# Nanobody design against a Chloroflexota cupin domain

The target is a cupin domain-containing protein from a Chloroflexota bacterium, possibly one domain of it: MAEKKKSATKLRPVEGQVHEFPVLGEMTGLLQRVRANKSKRTESSLLKTGPFRITVVALDTGGQLQDHAVDGPFTVQCLLGRVALSIGGREHRLTTGDVLVAEAAMPHDISAEEASVLLVTVAAAGP

The starting binder is a 124-residue nanobody: EVQLVESGGGLVRAGGSLRLSCAASLRTFDSNINAMGWFRQDPGKEREFVAAINWIFGITSYPDSVKGRFTISKDNARNAVYLQMNNLKPEDTAVYYCAVEELVGPFDFEYIYWGQGTQVTVSS

Backbone model:
């Protein structure tokens, strides 16, 4: 790619803006998009403001998310489906409505046992 | 890799309108595109965020300086975004760049692909 520019630019609107994300209302579209991806995974960033990050993750059956590390405490809520989450040498199964909370940065892997949508929130510790 | 082609810039009087277009080509099936956006830059200054649209949810974002005057929209079939700029002011004069936000690590997205820019000049 001859036209790749350096430096990242701030993604988010200025402080004080309010955004409404109809995640459940867009569930069908999310699942259709993930089925079109070879990785069986798609992600959408809803917020990245300072240390606060919110991401929606969609996984088709057998889809995986391997995260080397998040840089702070985090939560994973299963909005739809069923996933197995491996963290700290233990496996946790989340189904629709379940929330997993990690109070510190920990590597984790997630695999979908069926088509699933997750809401992931991270409170990054920063450098 | 993503290639971006911008069009629609030009000279317009204050109070006028312009519509910018940007088409993206995708070279890989699993591109990890999260959003497309528009940025602008005066000579010698840092690029300024102007508008973005989340590719999955279609949610748009604008800074206060353009909110209510500019509207971003997308066409998924053409992998394209548009920026409708109304009630243009001389301070909107800049080179406008289209950009693609892509996944650069787990839960980490950055604008890393940029177009060549299109000049918008607003005369008083």

Numbering runs sequentially along each chain, without an antibody scheme. All structures and outcomes here are computed predictions, not laboratory measurements.

The site centres on the target strand spanning Glu43 to Leu46, where the binder's Asn34 and Asn54 make hydrogen bonds. The binder's CDR2 loop rests Ile56 and Phe57 against a helical stretch of the target, while CDR3 sets Phe107 in a largely hydrophobic pocket. Each trial is made from, and compared with, the working design, meaning the best so far.

## 1. Positions 55 and 61

With aspartate in place of Trp55 and lysine in place of Ser61, both in CDR2, the variant ranks about level with the start. Trp55 only grazes target Arg33, whereas Asp55 forms a salt bridge with it, and Lys61 lies closer against target Pro13 than serine does. The binder shifts, gaining CDR1 hydrogen bonds but losing some CDR3 packing, which may cancel out. Neither change is kept.

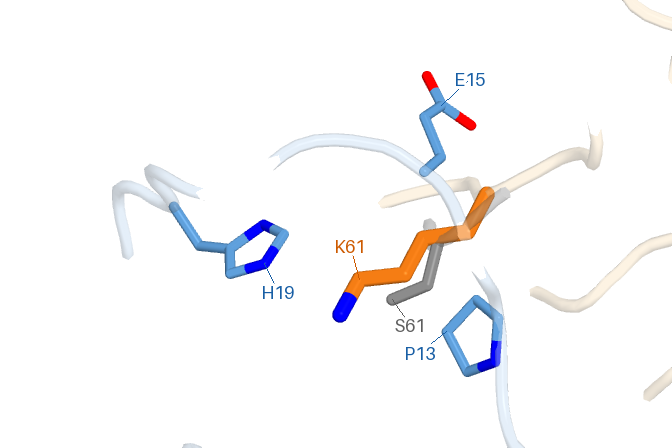
Lysine in place of Ser61, with the old side chain gray, the new one orange, and target Pro13, Glu15 and His19 blue. The close-ups each come from a single predicted structure, whose polar contacts are dashed; the description keeps to bonds found in a majority of the models.

## 2. Positions 29 and 103

Tyrosine in place of Phe29 (CDR1) and tryptophan in place of Leu103 (CDR3) leave the ranking essentially unchanged. Tyr29 reaches target Lys38, where phenylalanine has no steady partner, and Trp103 adds a hydrogen bond to the existing contact with target Glu43. The extra contacts bring no evident benefit, and both changes are dropped.

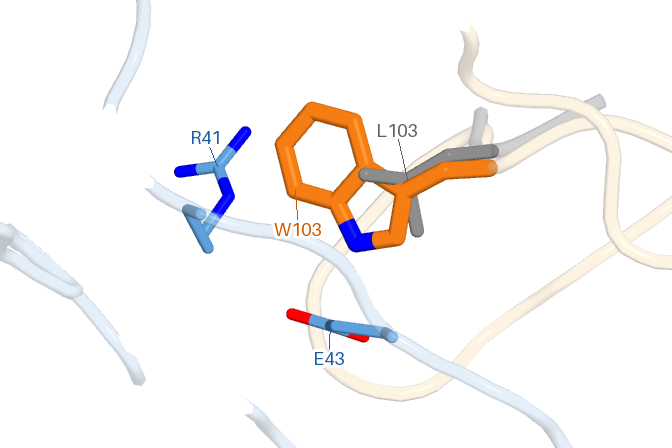
Tryptophan in place of Leu103, beside target Arg41 and Glu43.

## 3. Positions 57 and 111

Glutamate in place of Phe57 (CDR2), with arginine in place of Tyr111 (CDR3), comes out behind in the prediction. Phe57 normally lies against target Val23, Glu26 and Leu46, and Tyr111 against target Leu11. The variant cannot be placed reliably. Charges plausibly suit these mostly nonpolar contacts poorly, though neither change is isolated. Both aromatics stay.

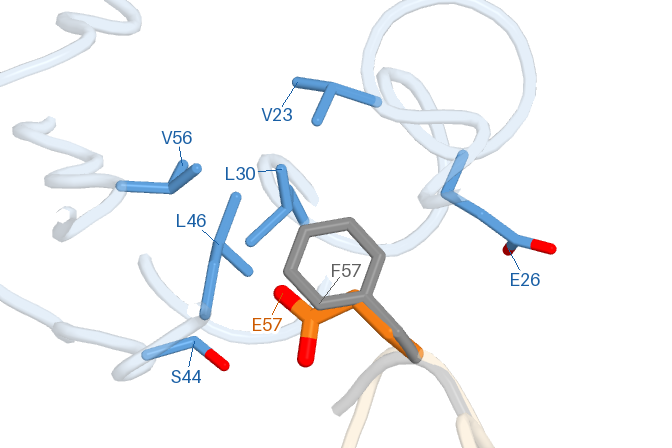
Glutamate in place of Phe57, laid onto the earlier pose near target Val23, Glu26 and Leu46.

## 4. Position 57

Leucine in place of Phe57 ranks far lower. No dependable pose emerges to show what becomes of the contacts with target Val23, Glu26 and Leu46. Since leucine is also hydrophobic, the ring's size or flat shape probably matters between helix and strand. Phe57 is retained.

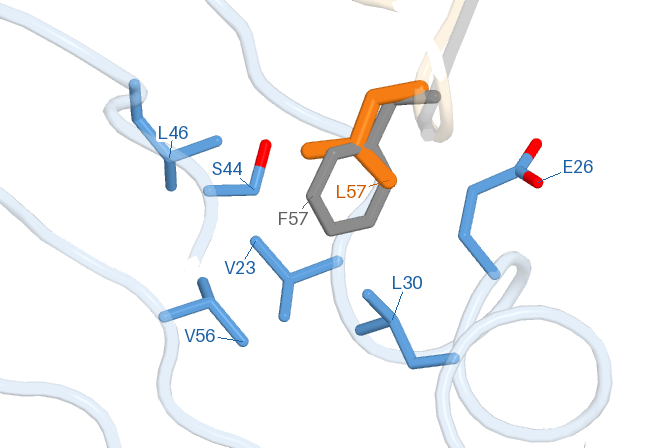
Leucine in place of Phe57, with target Val23, Glu26, Leu30 and Leu46.

## 5. Positions 107 and 112

Tyrosine in place of Phe107 and valine in place of Ile112, both in CDR3, roughly tie with the working design. Tyr107 keeps the ring's contacts with target Thr55, Leu65, Val70 and Val120, and adds hydrogen bonds to target His108 and the Glu43 backbone. Val112 loses a glancing contact with target Lys4, and the shifted binder lets go of target Leu11. The pair is set aside.

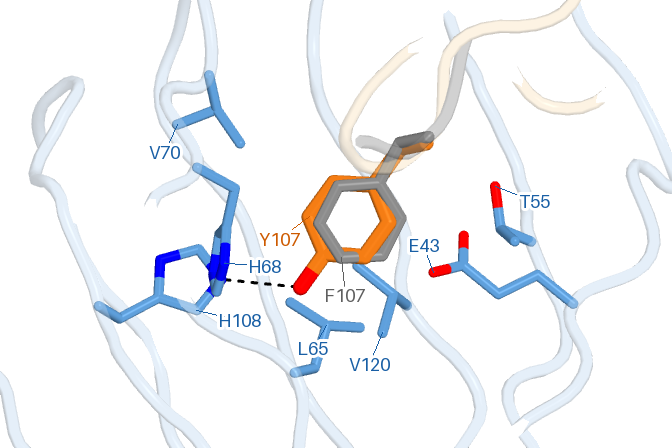
Tyrosine in place of Phe107, among target Glu43, Thr55, Leu65 and His108.

## 6. Position 55

Phenylalanine in place of Trp55 makes little difference to the ranking. Either ring merely brushes target Arg33, suggesting that this CDR2 position contributes little. Trp55 stays.

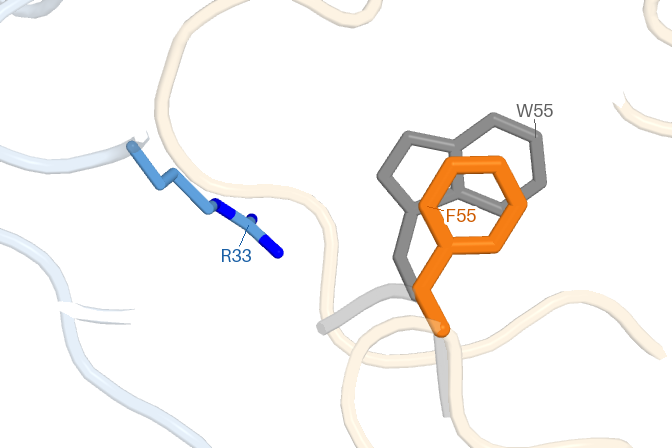
Phenylalanine in place of Trp55, near target Arg33.

## 7. Position 54

With glutamate in place of Asn54 in CDR2, the design holds about the same rank. A hydrogen bond to target Ser44 gives way to contact with target Phe21, while the backbone of binder Ser31 bonds to target Arg33. The trade appears even and is not adopted.

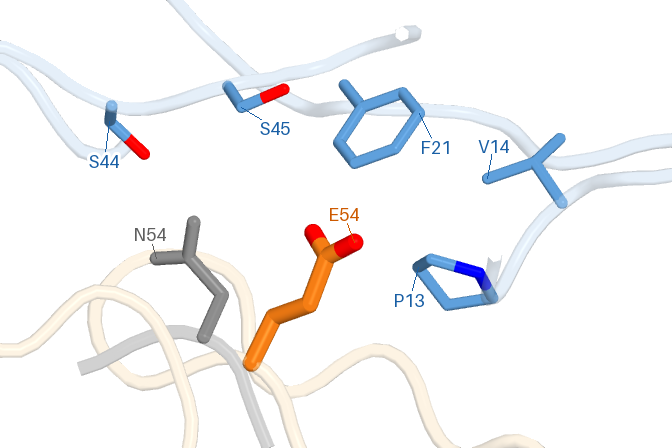
Glutamate in place of Asn54, with target Phe21, Ser44 and Ser45.

## 8. Positions 56 and 103

Arginine in place of Ile56 (CDR2) and isoleucine in place of Leu103 (CDR3) put the variant far behind in the prediction. Ile56 ordinarily rests on target Leu30 and Arg33, and Leu103 on target Glu43. A positive charge beside that arginine is a plausible cause, but the new pose is uncertain and the effects cannot be separated. Neither change is kept.

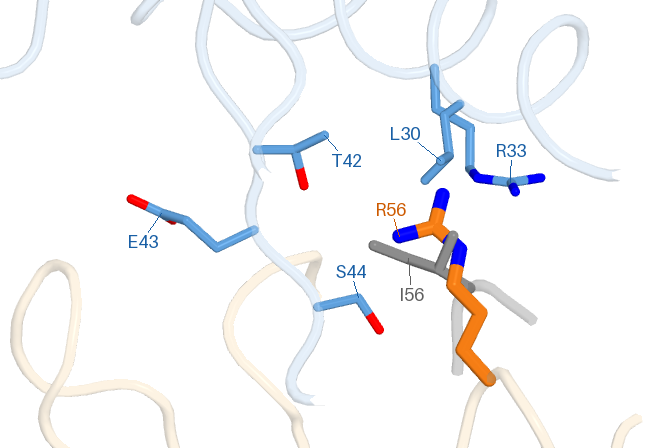
Arginine in place of Ile56, with target Leu30 and Arg33.

## 9. Positions 103 and 107

Valine in place of Leu103, together with tyrosine in place of Phe107, ranks higher. Val103 preserves the contact with target Glu43. Tyr107 again hydrogen-bonds to target His108 and the Glu43 backbone, and its hydroxyl seems suited to a greasy pocket with a polar partner. As the pose shifts, binder Glu101 gains a salt bridge with target Lys48, and binder Asn34 a hydrogen bond to target Ser45.

Tyrosine brings no gain alongside Val112 in trial 5, so the credit belongs to this CDR3 pair. Both changes enter the working design.

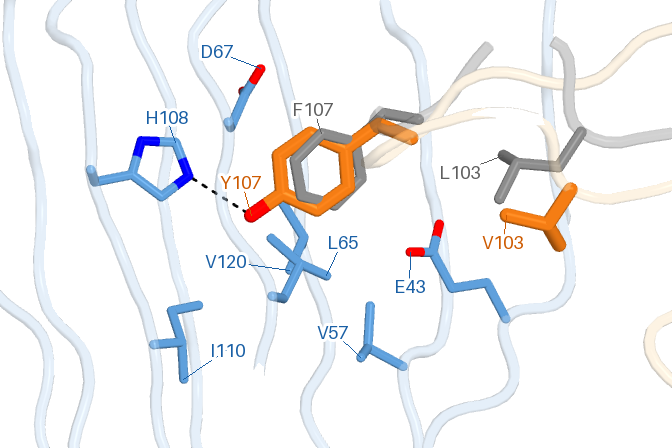
Tyrosine in place of Phe107 and valine in place of Leu103, with target Glu43, Leu65 and His108.

## 10. Positions 106 and 107

The design ranks lower with histidine in place of Pro106 and tryptophan in place of Tyr107. His106 exchanges proline's contacts with target Leu65, Gln66 and Asp67 for target His68. Trp107 still reaches target Thr55 and Val120 but lacks tyrosine's hydrogen bonds. Either the bulkier ring or the loss of proline's rigidity could spoil the fit of CDR3, and both changes are discarded.

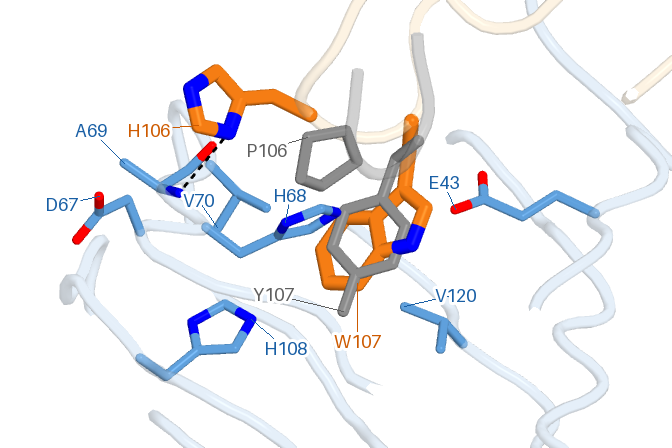
Tryptophan in place of Tyr107 and histidine in place of Pro106, near target Asp67, His68 and His108.

## 11. Position 52

Aspartate in place of Ala52 comes out ahead in the prediction. This CDR2 alanine has no steady partner, while aspartate forms a salt bridge with target Lys48. The binder also shifts, bringing its Ile56 against target Ser44 and its Ser61 against target Pro13. The single change earns the credit, probably through charge pairing, and is carried forward.

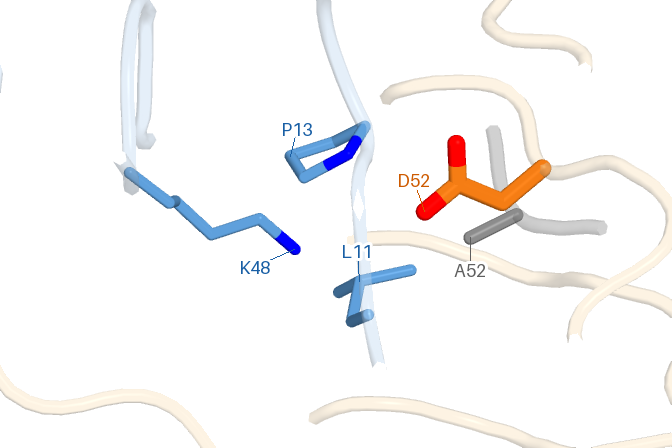
Aspartate in place of Ala52, with target Leu11, Pro13 and Lys48.

## 12. Positions 106 and 108

Isoleucine in place of Pro106 and glycine in place of Asp108 lower the ranking. Ile106 keeps proline's contacts with target Leu65 and Asp67 and adds Gln66, while binder position 108 skims target Glu43 either way. These contacts do not explain the drop, though both changes could loosen CDR3. The working design stands.

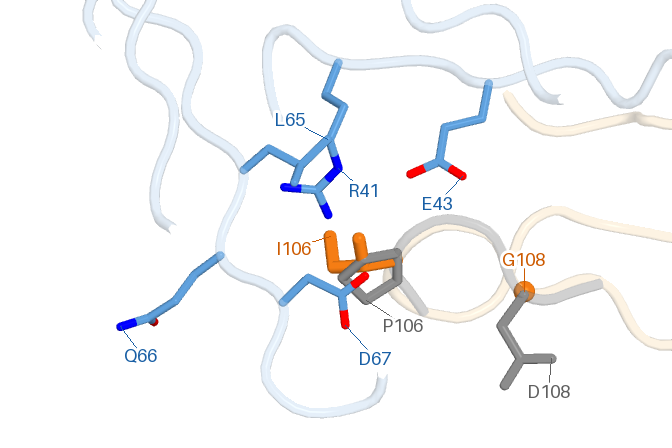
Isoleucine in place of Pro106 and glycine in place of Asp108, with target Glu43, Leu65 and Asp67.

## 13. Positions 31 and 112

Aspartate in place of Ser31 (CDR1), with valine in place of Ile112 (CDR3), finishes about level. Asp31 firms up a marginal contact with target Asn37, but the shorter Val112 no longer rests on target Lys4. These effects may offset each other, and the pair is not kept.

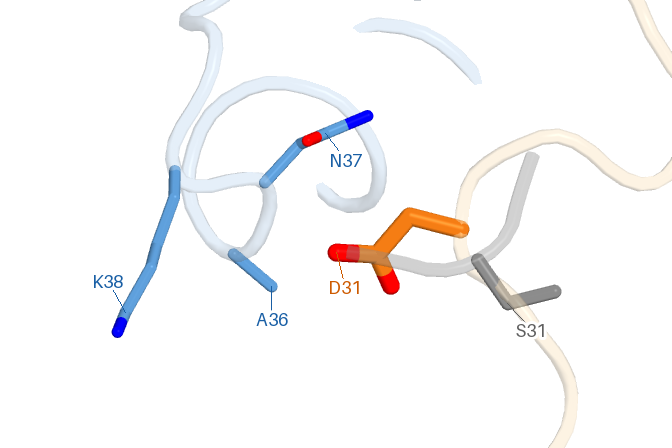
Aspartate in place of Ser31, beside target Ala36, Asn37 and Lys38.

## 14. Positions 31 and 108

The ranking hardly moves with aspartate in place of Ser31 and tyrosine in place of Asp108. Asp31 meets target Asn37 and hydrogen-bonds to the target's Lys38 backbone, while Tyr108 finds no steady partner. The pose shifts, and binder Ile33 loses its backbone bond to target Arg33. The working design is unchanged.

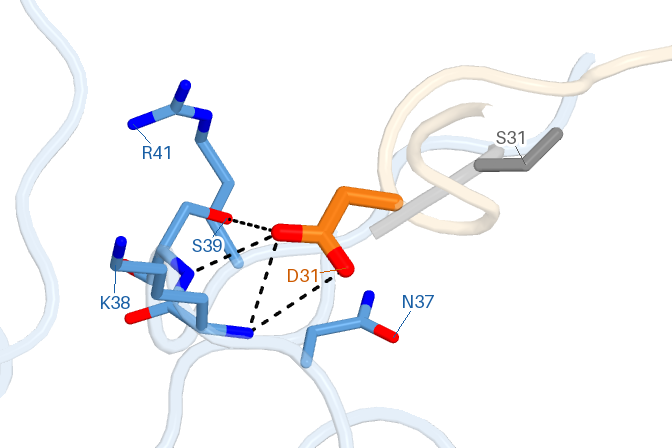
Aspartate in place of Ser31, with target Asn37, Lys38, Ser39 and Arg41.

## 15. Positions 33 and 105

Leucine in place of Ile33 (CDR1) and tyrosine in place of Gly105 (CDR3) come out neither ahead nor behind. Where glycine only grazes target Glu43, Tyr105 lies on target Asp67 and Ala69 and bonds to the His68 backbone. Leu33 loses the backbone bond to target Arg33, possibly balancing that gain. Neither is retained.

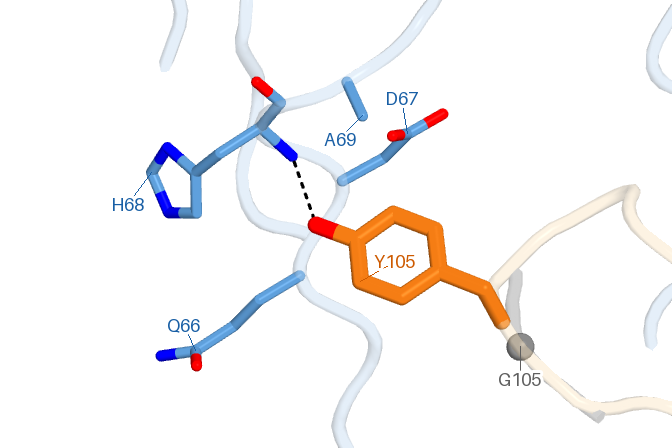
Tyrosine in place of Gly105, alongside target Asp67, His68 and Ala69.

## 16. Positions 30 and 56

With serine in place of Asp30 (CDR1) and arginine in place of Ile56 (CDR2), the variant ranks far lower. Ser30 gives up aspartate's hold on target Asn37 and Lys38. Arg56 hydrogen-bonds to target Thr42 and the Glu43 backbone but sits near the like charge of target Arg33. Repulsion would also fit trial 8, although neither trial tests arginine alone. Both changes are rejected.

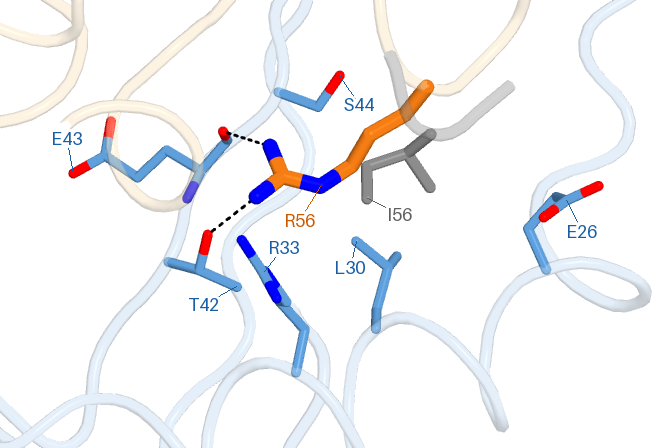
Arginine in place of Ile56, among target Leu30, Arg33, Thr42 and Glu43.

## 17. Positions 31 and 105

Aspartate in place of Ser31 and glutamate in place of Gly105 move the design ahead in the prediction. Asp31 engages target Asn37 and the Lys38 backbone, while Glu105, like glycine, scarcely meets the target. Asp31 makes the same contacts without a gain in trial 14, so contacts alone do not explain the result. Both changes join the working design.

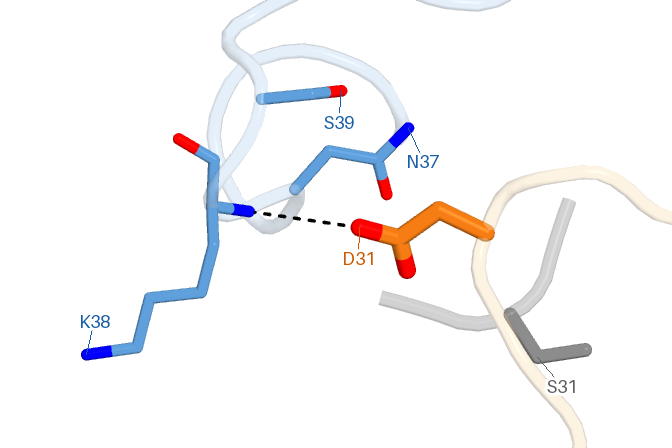
Aspartate in place of Ser31, near target Asn37, Lys38 and Ser39.

## 18. Positions 31 and 34

Glutamine in place of Asp31 and arginine in place of Asn34, both in CDR1, rank far lower. Gln31 still touches target Asn37 but loses the bond to the Lys38 backbone. Arg34 forfeits asparagine's hydrogen bonds to target Ser45, perhaps being too long to sit against the strand. Either loss could matter, and neither change is kept.

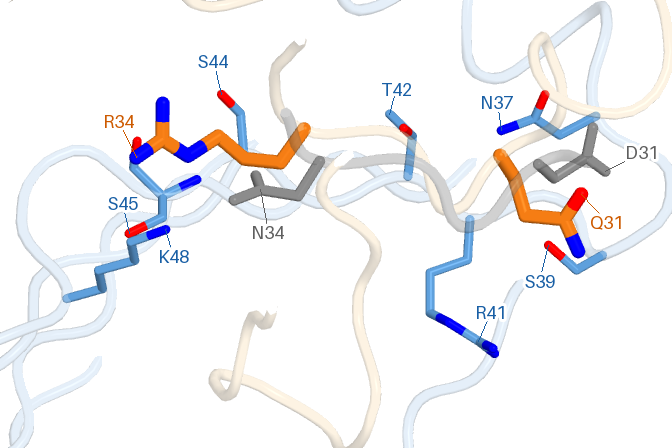
Glutamine in place of Asp31 and arginine in place of Asn34, with target Asn37, Ser44 and Ser45.

## The final design

The best design is that of trial 17, which ranks far higher than the start and has a moderately confident predicted interface. It carries Asp31, Asp52, Val103, Glu105 and Tyr107.

Its sequence is: EVQLVESGGGLVRAGGSLRLSCAASLRTFDDNINAMGWFRQDPGKEREFVADINWIFGITSYPDSVKGRFTISKDNARNAVYLQMNNLKPEDTAVYYCAVEEVVEPYDFEYIYWGQGTQVTVSS

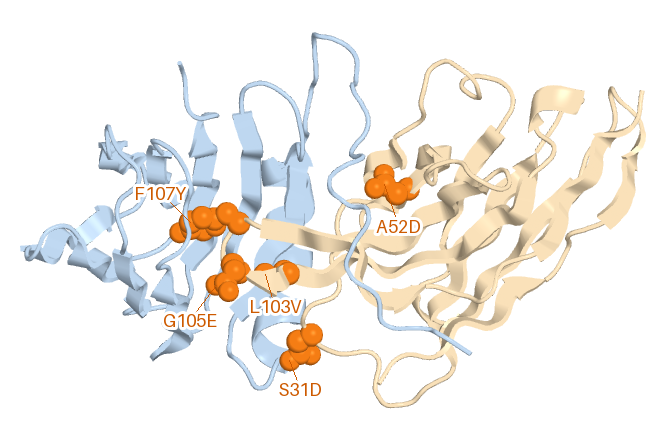
The whole final complex, with the target pale blue, the binder pale orange and side chains that differ from the start as orange spheres.

## What this target wants

The predictions favor hydrophobic anchors in CDR2 and CDR3. In CDR2, they favor nonpolar Ile56 against target Leu30 and Arg33, and aromatic Phe57 against target Glu26 and Leu46. In CDR3, they favor Pro106 against target Leu65 and Asp67, and Tyr107, accompanied by Val103, filling the pocket and bonding to target His108.

Around these anchors, short polar side chains are preferred. Binder Asn34 bonds to target Ser45, and binder Asp52, the only change shown to help alone, joins Glu101 in pairing with target Lys48. Binder Asp31 meets the target's Asn37 loop, but comes out ahead only with Glu105. Positions 54 and 55 tolerate the replacements tried.

The predictions argue against leucine at binder position 57. On the less certain evidence of paired changes, they also disfavor glutamate there, arginine at 34 or 56, tryptophan at 107 and replacing Pro106. Added contacts often leave the ranking unmoved, so they are a poor reason to disturb the anchors.